Nanobody design against a Curtobacterium helix-turn-helix protein

The target is a helix-turn-helix domain-containing protein from Curtobacterium.

Target sequence: MTVDAPMKTELPSPRLRRLLTLAETADALRKNESQLRWMIQQKTAPPHAKVGGRIYFDADLLAAWLDEQFEASA

Starting nanobody (VHH), numbered sequentially along the chain: QVQLVESGGGLVQAGGSLRLSCAASGYTDSIDMYGWFRQAPGKEREGVAAMDVRTGEPLYADSVKGRFTISRDKGKNTVYLQMDSLKPEDTATYYCAADDRDSRTGKFDHWGQGTQVTVSS

Co-folded model of the target and the binder:
Amino acid sequence: MTVDAPMKTELPSPRLRRLLTLAETADALRKNESQLRWMIQQKTAPPHAKVGGRIYFDADLLAAWLDEQFEASA
Amino acid sequence: QVQLVESGGGLVQAGGSLRLSCAASGYTDSIDMYGWFRQAPGKEREGVAAMDVRTGEPLYADSVKGRFTISRDKGKNTVYLQMDSLKPEDTATYYCAADDRDSRTGKFDHWGQGTQVTVSS
């Protein structure tokens, strides 16, 4: 949704990783958080790490993981 | 905190059935999921089934789909695992577990003591 204030379209300065939360990743996969937590337990989830007591996904690794899923179905 | 106590384990012939129960007590308000796990000697513990507390959605490992059914009785605060068509490879200690959203680990944080299931061939 567009707001009255100018939208900032610039990406953040380059960094080593862009992190996604459990909720953001579940939404990106069209799943709820329980389903993604179950995928983690079953060892079928995208690459993730516990950082500061919370689970995060690396955006670039998630994208690569998705590419692999689409290739595997070919 | 939450306490989980399993029961219903035992010795059964291959092809048989068992129903495991997990009584949950204590503070359960923050529990997002209940689950059943198992560990056979010399193997890593594996998730068998889980249930989303809010929606009631069941989730299963591929190895047990169609044979095991997770269910929950809100009134008794009890989670069940109906195990049918049992195989020798189902032999393990079965644990009830809970995923507490306040921990934010993405893993199950509360565990019962376990109940033994032995399936003879």

Every structure and outcome here is a computed prediction, with nothing measured at the bench.

Trial 1 applies A50P+D99E+G106A to the starting design and comes out far behind in the prediction. Beforehand, the binder's CDR2 residue Ala50 rests on target Trp38, while in CDR3 Asp99 forms a salt bridge with target Arg37 and Gly106 grazes target Arg37, Ile40 and Ile55. The variant cannot be placed reliably, and no single substitution can be blamed. The start remains the working design.

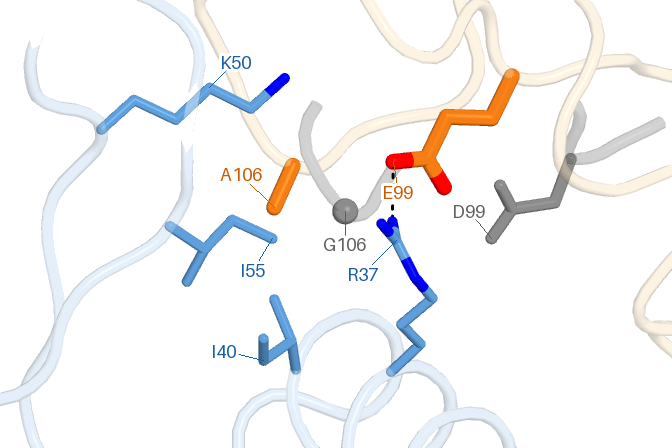
G106A and D99E are shown near target Arg37, Ile40, Lys50 and Ile55, with old side chains gray, new ones orange and target residues blue. The close-ups each come from a single predicted structure, whose polar contacts are dashed; the text follows the consensus of the predictions, so the two can differ.

Trial 2, D99Y, is predicted to be beneficial. This CDR3 position still lies against target Arg37 but trades its salt bridge for a hydrogen bond. Tyrosine offers a broad ring as well as a polar tip, which may suit this arginine better than a small negative charge does. D99Y enters the working design.

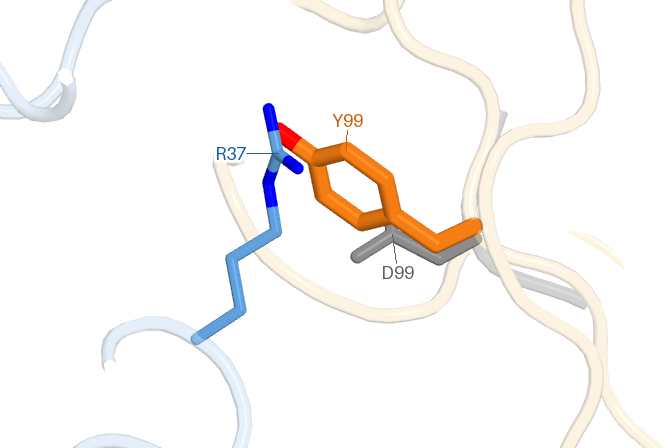
D99Y is shown beside target Arg37.

In trial 3, D52N+L59I+F108W, the modelled interface deteriorates sharply. In the working design's CDR2, Asp52 hydrogen-bonds to target Ser34 and Leu59 sits against target Gln35 and Trp38, while Phe108 in CDR3 just reaches target Gln41. The variant has no dependable binding geometry from which to read new contacts, and it is dropped.

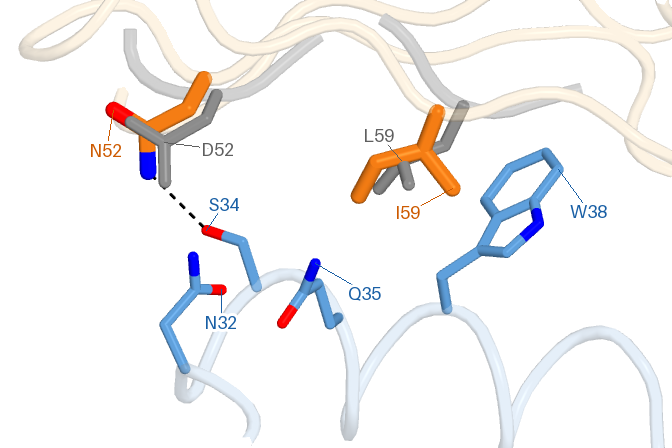
L59I and D52N are shown with target Asn32, Ser34, Gln35 and Trp38.

Trial 4, L59Y+R104P+F108Y, is far inferior by the score and is discarded. A larger ring replaces the binder leucine next to target Gln35 and Trp38. In CDR3, proline restricts the backbone near target Gly53 and Arg54, and a hydroxyl is added near target Gln41. Any of these could interfere, but the variant's placement is too uncertain to tell.

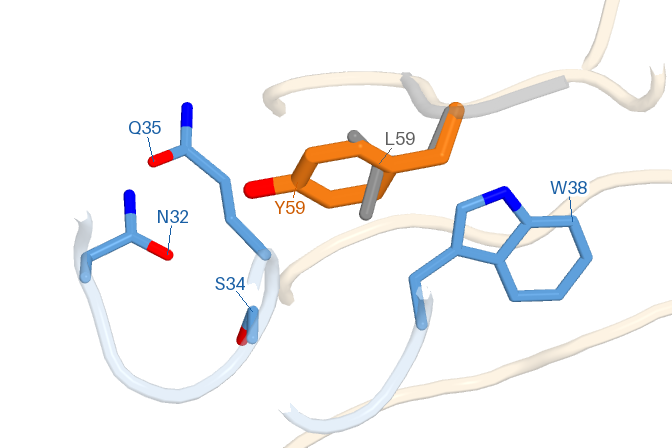
L59Y is shown with target Asn32, Ser34, Gln35 and Trp38, with the variant overlaid on the earlier design's pose.

Trial 5, L59M, is predicted to be neutral. Like leucine, methionine at this CDR2 position lies against target Gln35 and Trp38, and it also reaches target Ser34. A nonpolar side chain of similar size seems able to do the same job, with no evident gain from the added reach. Leu59 stays.

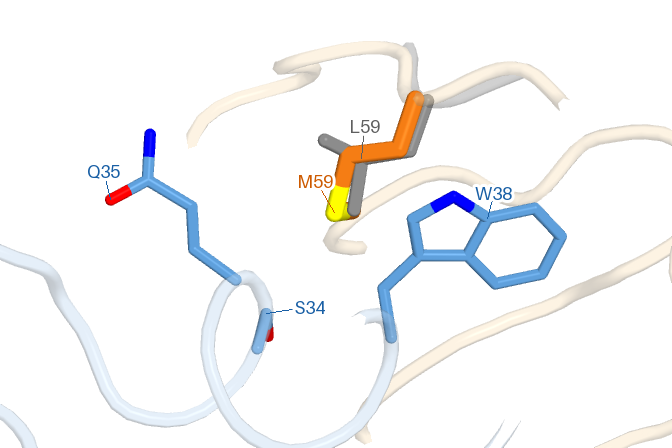
L59M is shown with target Ser34, Gln35 and Trp38.

Trial 6, A50M, is predicted to destabilize the complex. Both the old and the new CDR2 side chain rest on target Trp38, so the extra bulk finds no new partner. The space beside the tryptophan may favor a small residue, although the contacts do not establish this. Ala50 is retained.

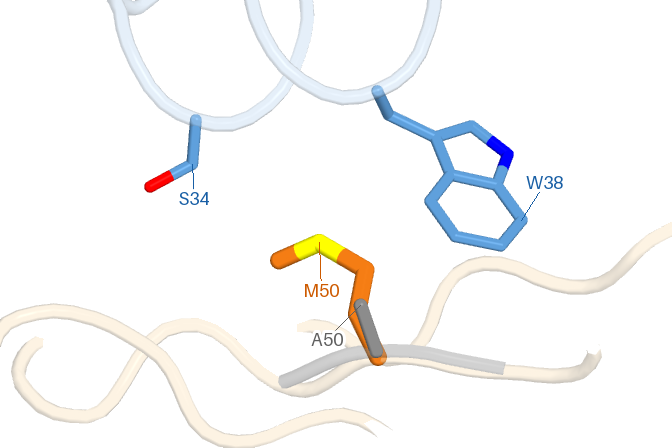
A50M is shown near target Ser34 and Trp38.

Trial 7, L59G+T105S+K107N, is predicted to be strongly deleterious. Glycine removes the binder side chain that met target Gln35 and Trp38. In CDR3, Thr105 only skimmed target Lys50, Gly53 and Ile55, and Lys107 had no consistent partner. Losing the leucine is a plausible cause, but the substitutions come together and yield no trustworthy complex. None is kept.

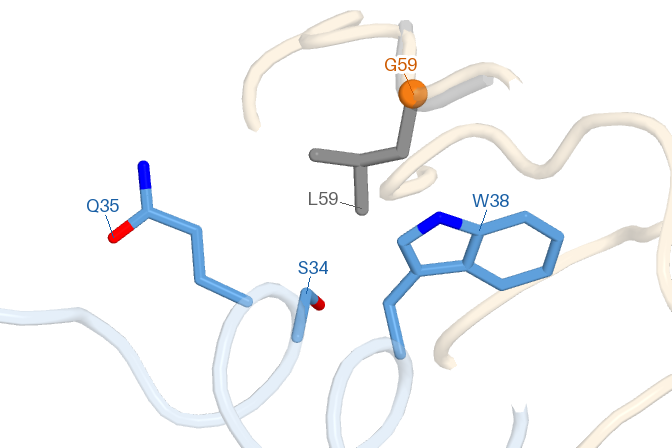
L59G is shown with target Ser34, Gln35 and Trp38, with the variant superimposed on the earlier design's pose.

With trial 8, K107E, the modelled interface improves. Where the CDR3 lysine made no lasting contact, glutamate forms a salt bridge with target Lys50, and the neighboring binder residue Phe108 settles against target Gln41. Reversing the charge appears to make an idle position complementary to a basic part of the target. The working design now carries D99Y+K107E.

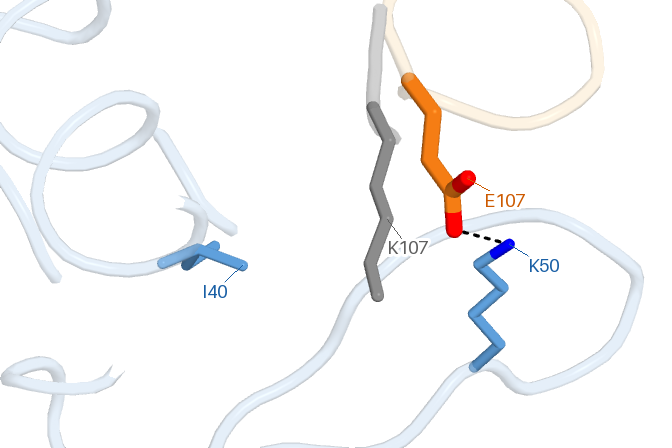
K107E is shown with target Ile40 and Lys50.

Trial 9, R104H, comes out about level in the prediction. The CDR3 arginine brushes target Gly53, and histidine makes similarly faint contact with target Gly53 and Arg54. Neither engages firmly in this background, which fits the lack of change. The working design keeps Arg104.

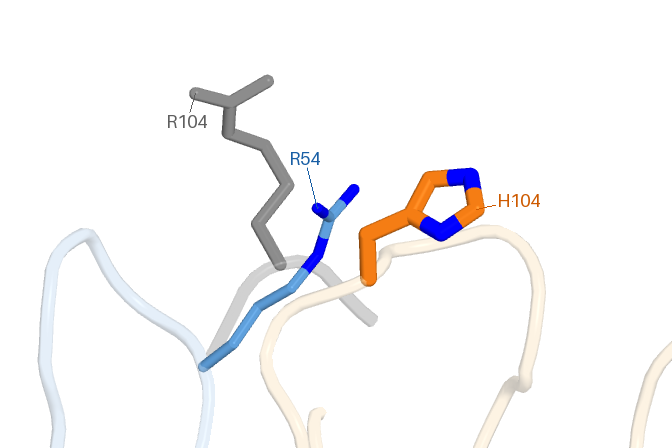
R104H is shown beside target Arg54.

Trial 10, L59Q, is predicted to destabilize the complex greatly. Binder Leu59 now covers target Ser34, Gln35 and Trp38, whereas glutamine holds only Trp38. The binder's framework also loses the Glu44 salt bridge to target Lys43 and the backbone hydrogen bonds from Gly47 to target Gln42 and from Tyr60 to target Trp38. Since methionine was tolerated, a nonpolar side chain here probably helps seat this whole face of the nanobody. Leu59 stays.

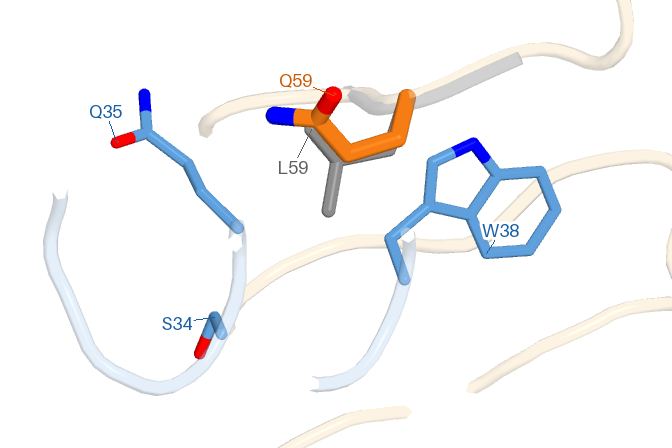
L59Q is shown with target Ser34, Gln35 and Trp38.

Trial 11, E57V, is inferior by the score. Glu57 in CDR2 hydrogen-bonds to target Asn32 and Gln35 and lies along the latter. Valine makes no persistent contact, and binder Phe108 also slips from target Gln41. A short hydrocarbon side chain cannot accept hydrogen bonds from those amides, which likely explains the result. Glu57 is retained.

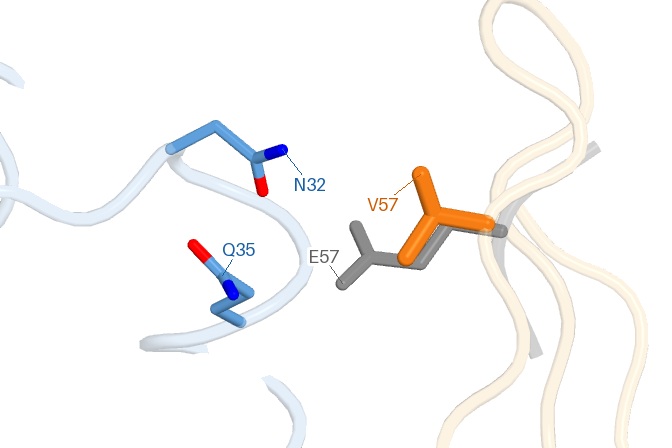
E57V is shown with target Asn32 and Gln35.

Trial 12, R101K+R104H+D109S, all in CDR3, comes out ahead in the prediction. Where Arg104 only brushed target Gly53, His104 rests on target Arg54 and makes a backbone-to-backbone hydrogen bond with target Ile55. Binder position 101 gains a light touch on target Arg37, and position 109 still has no regular partner. Target Arg37 gains a salt bridge with Asp32 in CDR1 but loses its hydrogen bond to binder Tyr99. R104H alone was neutral, so its companions may reshape the loop or contribute on their own. All three join the working design.

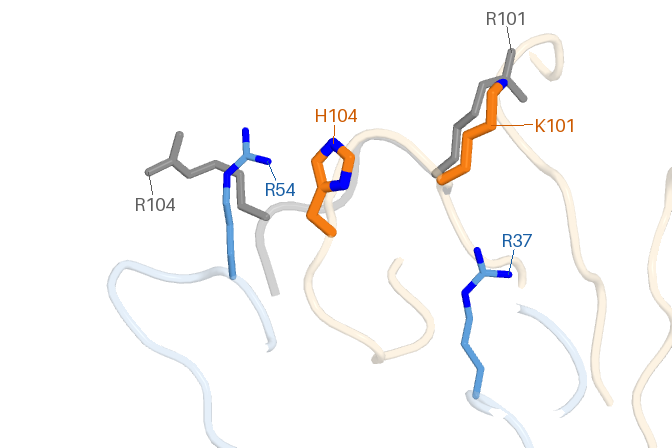
R104H and R101K are shown with target Arg37 and Arg54, with the old binder overlaid on the new pose.

Trial 13, V53T+Y99L+H104R, is predicted to be deleterious and is set aside. Position 53 in CDR2 has no stable contact either way, and binder Leu99 still leans on target Arg37. The restored Arg104 lacks the backbone bond to target Ile55 and brings a positive charge close to target Arg54. Repulsion may contribute, but it cannot be separated from the loss of the tyrosine.

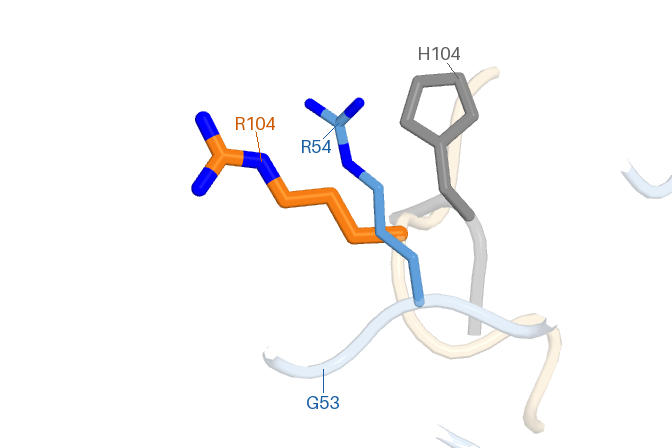
H104R is shown with target Gly53 and Arg54.

In trial 14, T105A, the modelled interface deteriorates. Threonine and alanine both make only glancing contact with target Lys50, Gly53 and Ile55, yet binder His104 loses its backbone hydrogen bond to Ile55. The branched, polar threonine may help hold CDR3 in the shape that its neighbor needs. Thr105 stays.

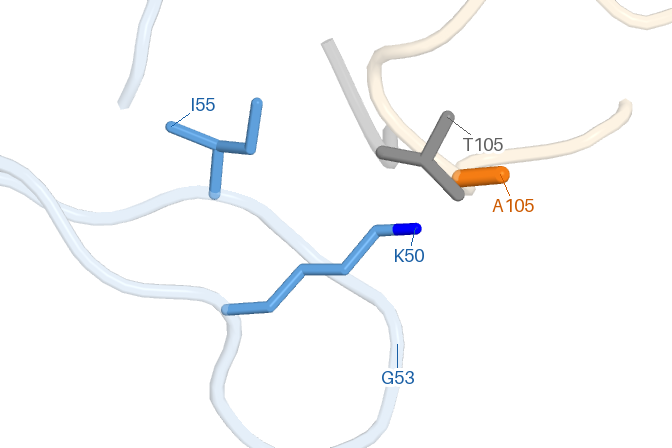
T105A is shown with target Lys50, Gly53 and Ile55.

Trial 15, Y99Q, comes out behind in the prediction. Glutamine hydrogen-bonds to target Arg37 but gives up the tyrosine's close packing there, and Met33 in CDR1 also loses its hold on that arginine. A hydrogen bond alone apparently cannot replace the surface supplied by the ring. Tyr99 is retained.

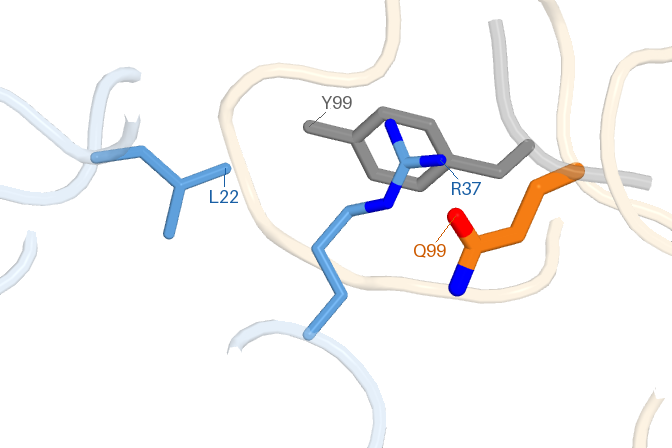
Y99Q is shown with target Leu22 and Arg37.

Trial 16, Y99I+D100G+H104R, is inferior by the score and is not kept. Binder Ile99 remains against target Arg37, and position 100 has no firm partner before or after. Binder Arg104 merely skims target Gly53 and Arg54, without histidine's packing or its bond to target Ile55. That loss, the missing ring and a more flexible loop are all possible causes.

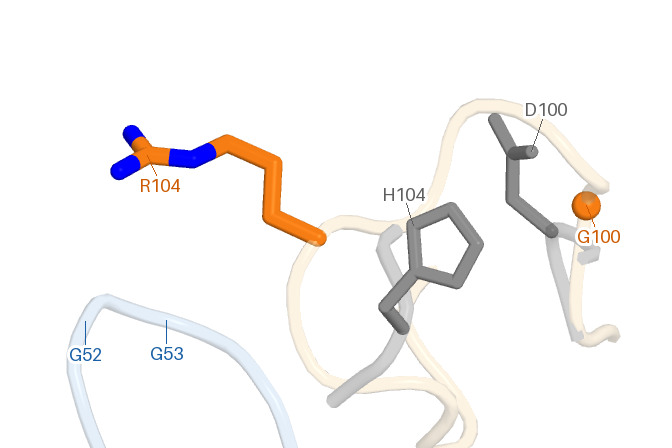
H104R and D100G are shown with target Gly52 and Gly53, with the old binder superimposed on the new pose.

Trial 17, K101Y+H104G+T105N, is predicted to destabilize the complex. Binder position 101 loses its light touch on target Arg37, and Gly104 leaves only faint contact where histidine engaged target Arg54 and Ile55. Asn105 stays loosely beside the same stretch. Binder Tyr99 regains its hydrogen bond to Arg37, apparently too little to offset the other changes in the loop. The working design is unchanged.

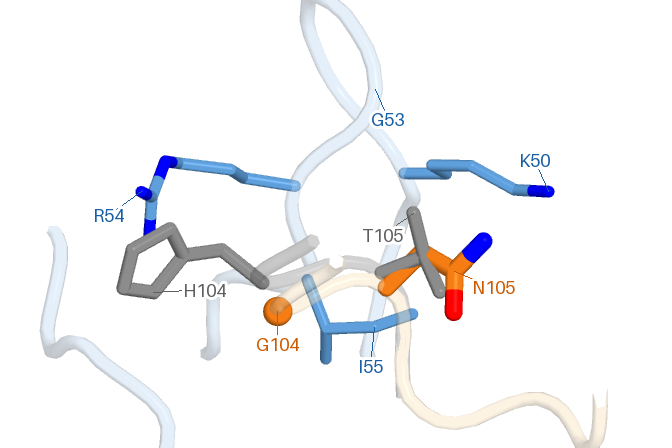
H104G and T105N are shown with target Lys50, Gly53, Arg54 and Ile55.

Trial 18, Y99F, is predicted to be deleterious. Phenylalanine still lies against target Arg37, while binder Leu59 loses contact with target Ser34. Only the hydroxyl is removed, so it seems to matter, but Tyr99 has no hydrogen bond to the target in the working design and the contacts do not fully explain the result. Tyr99 stays.

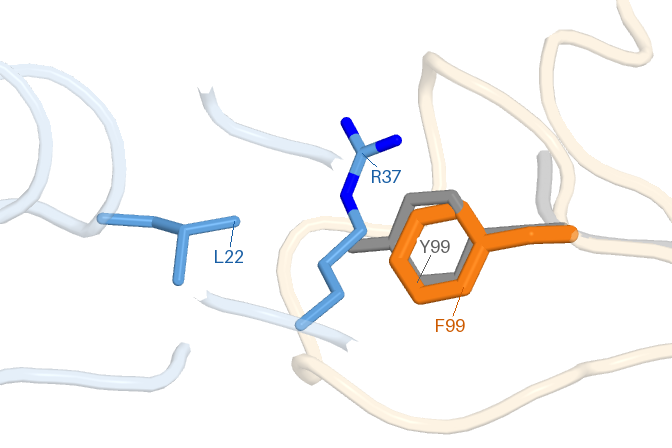
Y99F is shown with target Leu22 and Arg37.

The best design overall is that of trial 12, carrying D99Y+R101K+R104H+K107E+D109S. It is far superior to the start by the score, and its interface is predicted with confidence.

Final sequence: QVQLVESGGGLVQAGGSLRLSCAASGYTDSIDMYGWFRQAPGKEREGVAAMDVRTGEPLYADSVKGRFTISRDKGKNTVYLQMDSLKPEDTATYYCAAYDKDSHTGEFSHWGQGTQVTVSS

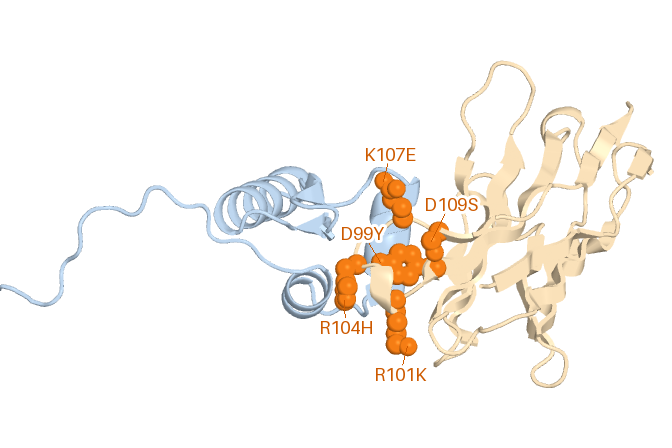
The whole final complex is shown with the target pale blue, the binder pale orange and the side chains that differ from the start as orange spheres.

The predictions favor a binder that covers the target helix around Ser34, Gln35 and Trp38 with nonpolar side chains of fitting size: Met33, a small Ala50, and leucine or methionine at 59. Polar contacts surround this patch, from binder Asp52 to target Ser34 and from binder Glu57 to target Asn32 and Gln35. The framework takes part too, although these positions were never varied: Phe37 meets target Gln41, Glu44 pairs with target Lys43, and Gly47 and Tyr60 make backbone hydrogen bonds.

In CDR3, where all the retained substitutions lie, the predictions favor tyrosine at 99 against target Arg37, whose charge is met by Asp32 of CDR1. They also favor glutamate at 107 opposite target Lys50, with Phe108 on target Gln41. Histidine at 104, accompanied by Lys101 and Ser109 and apparently supported by Thr105, lets the loop meet target Arg54 and pair with the backbone of target Ile55. The changes to avoid, by these predictions, are a polar residue such as glutamine at binder position 59, methionine's bulk at 50, loss of hydrogen bonding at 57, trimming Thr105 to alanine, giving up either the ring or the hydroxyl of Tyr99, and probably positive charge facing target Lys50 or Arg54.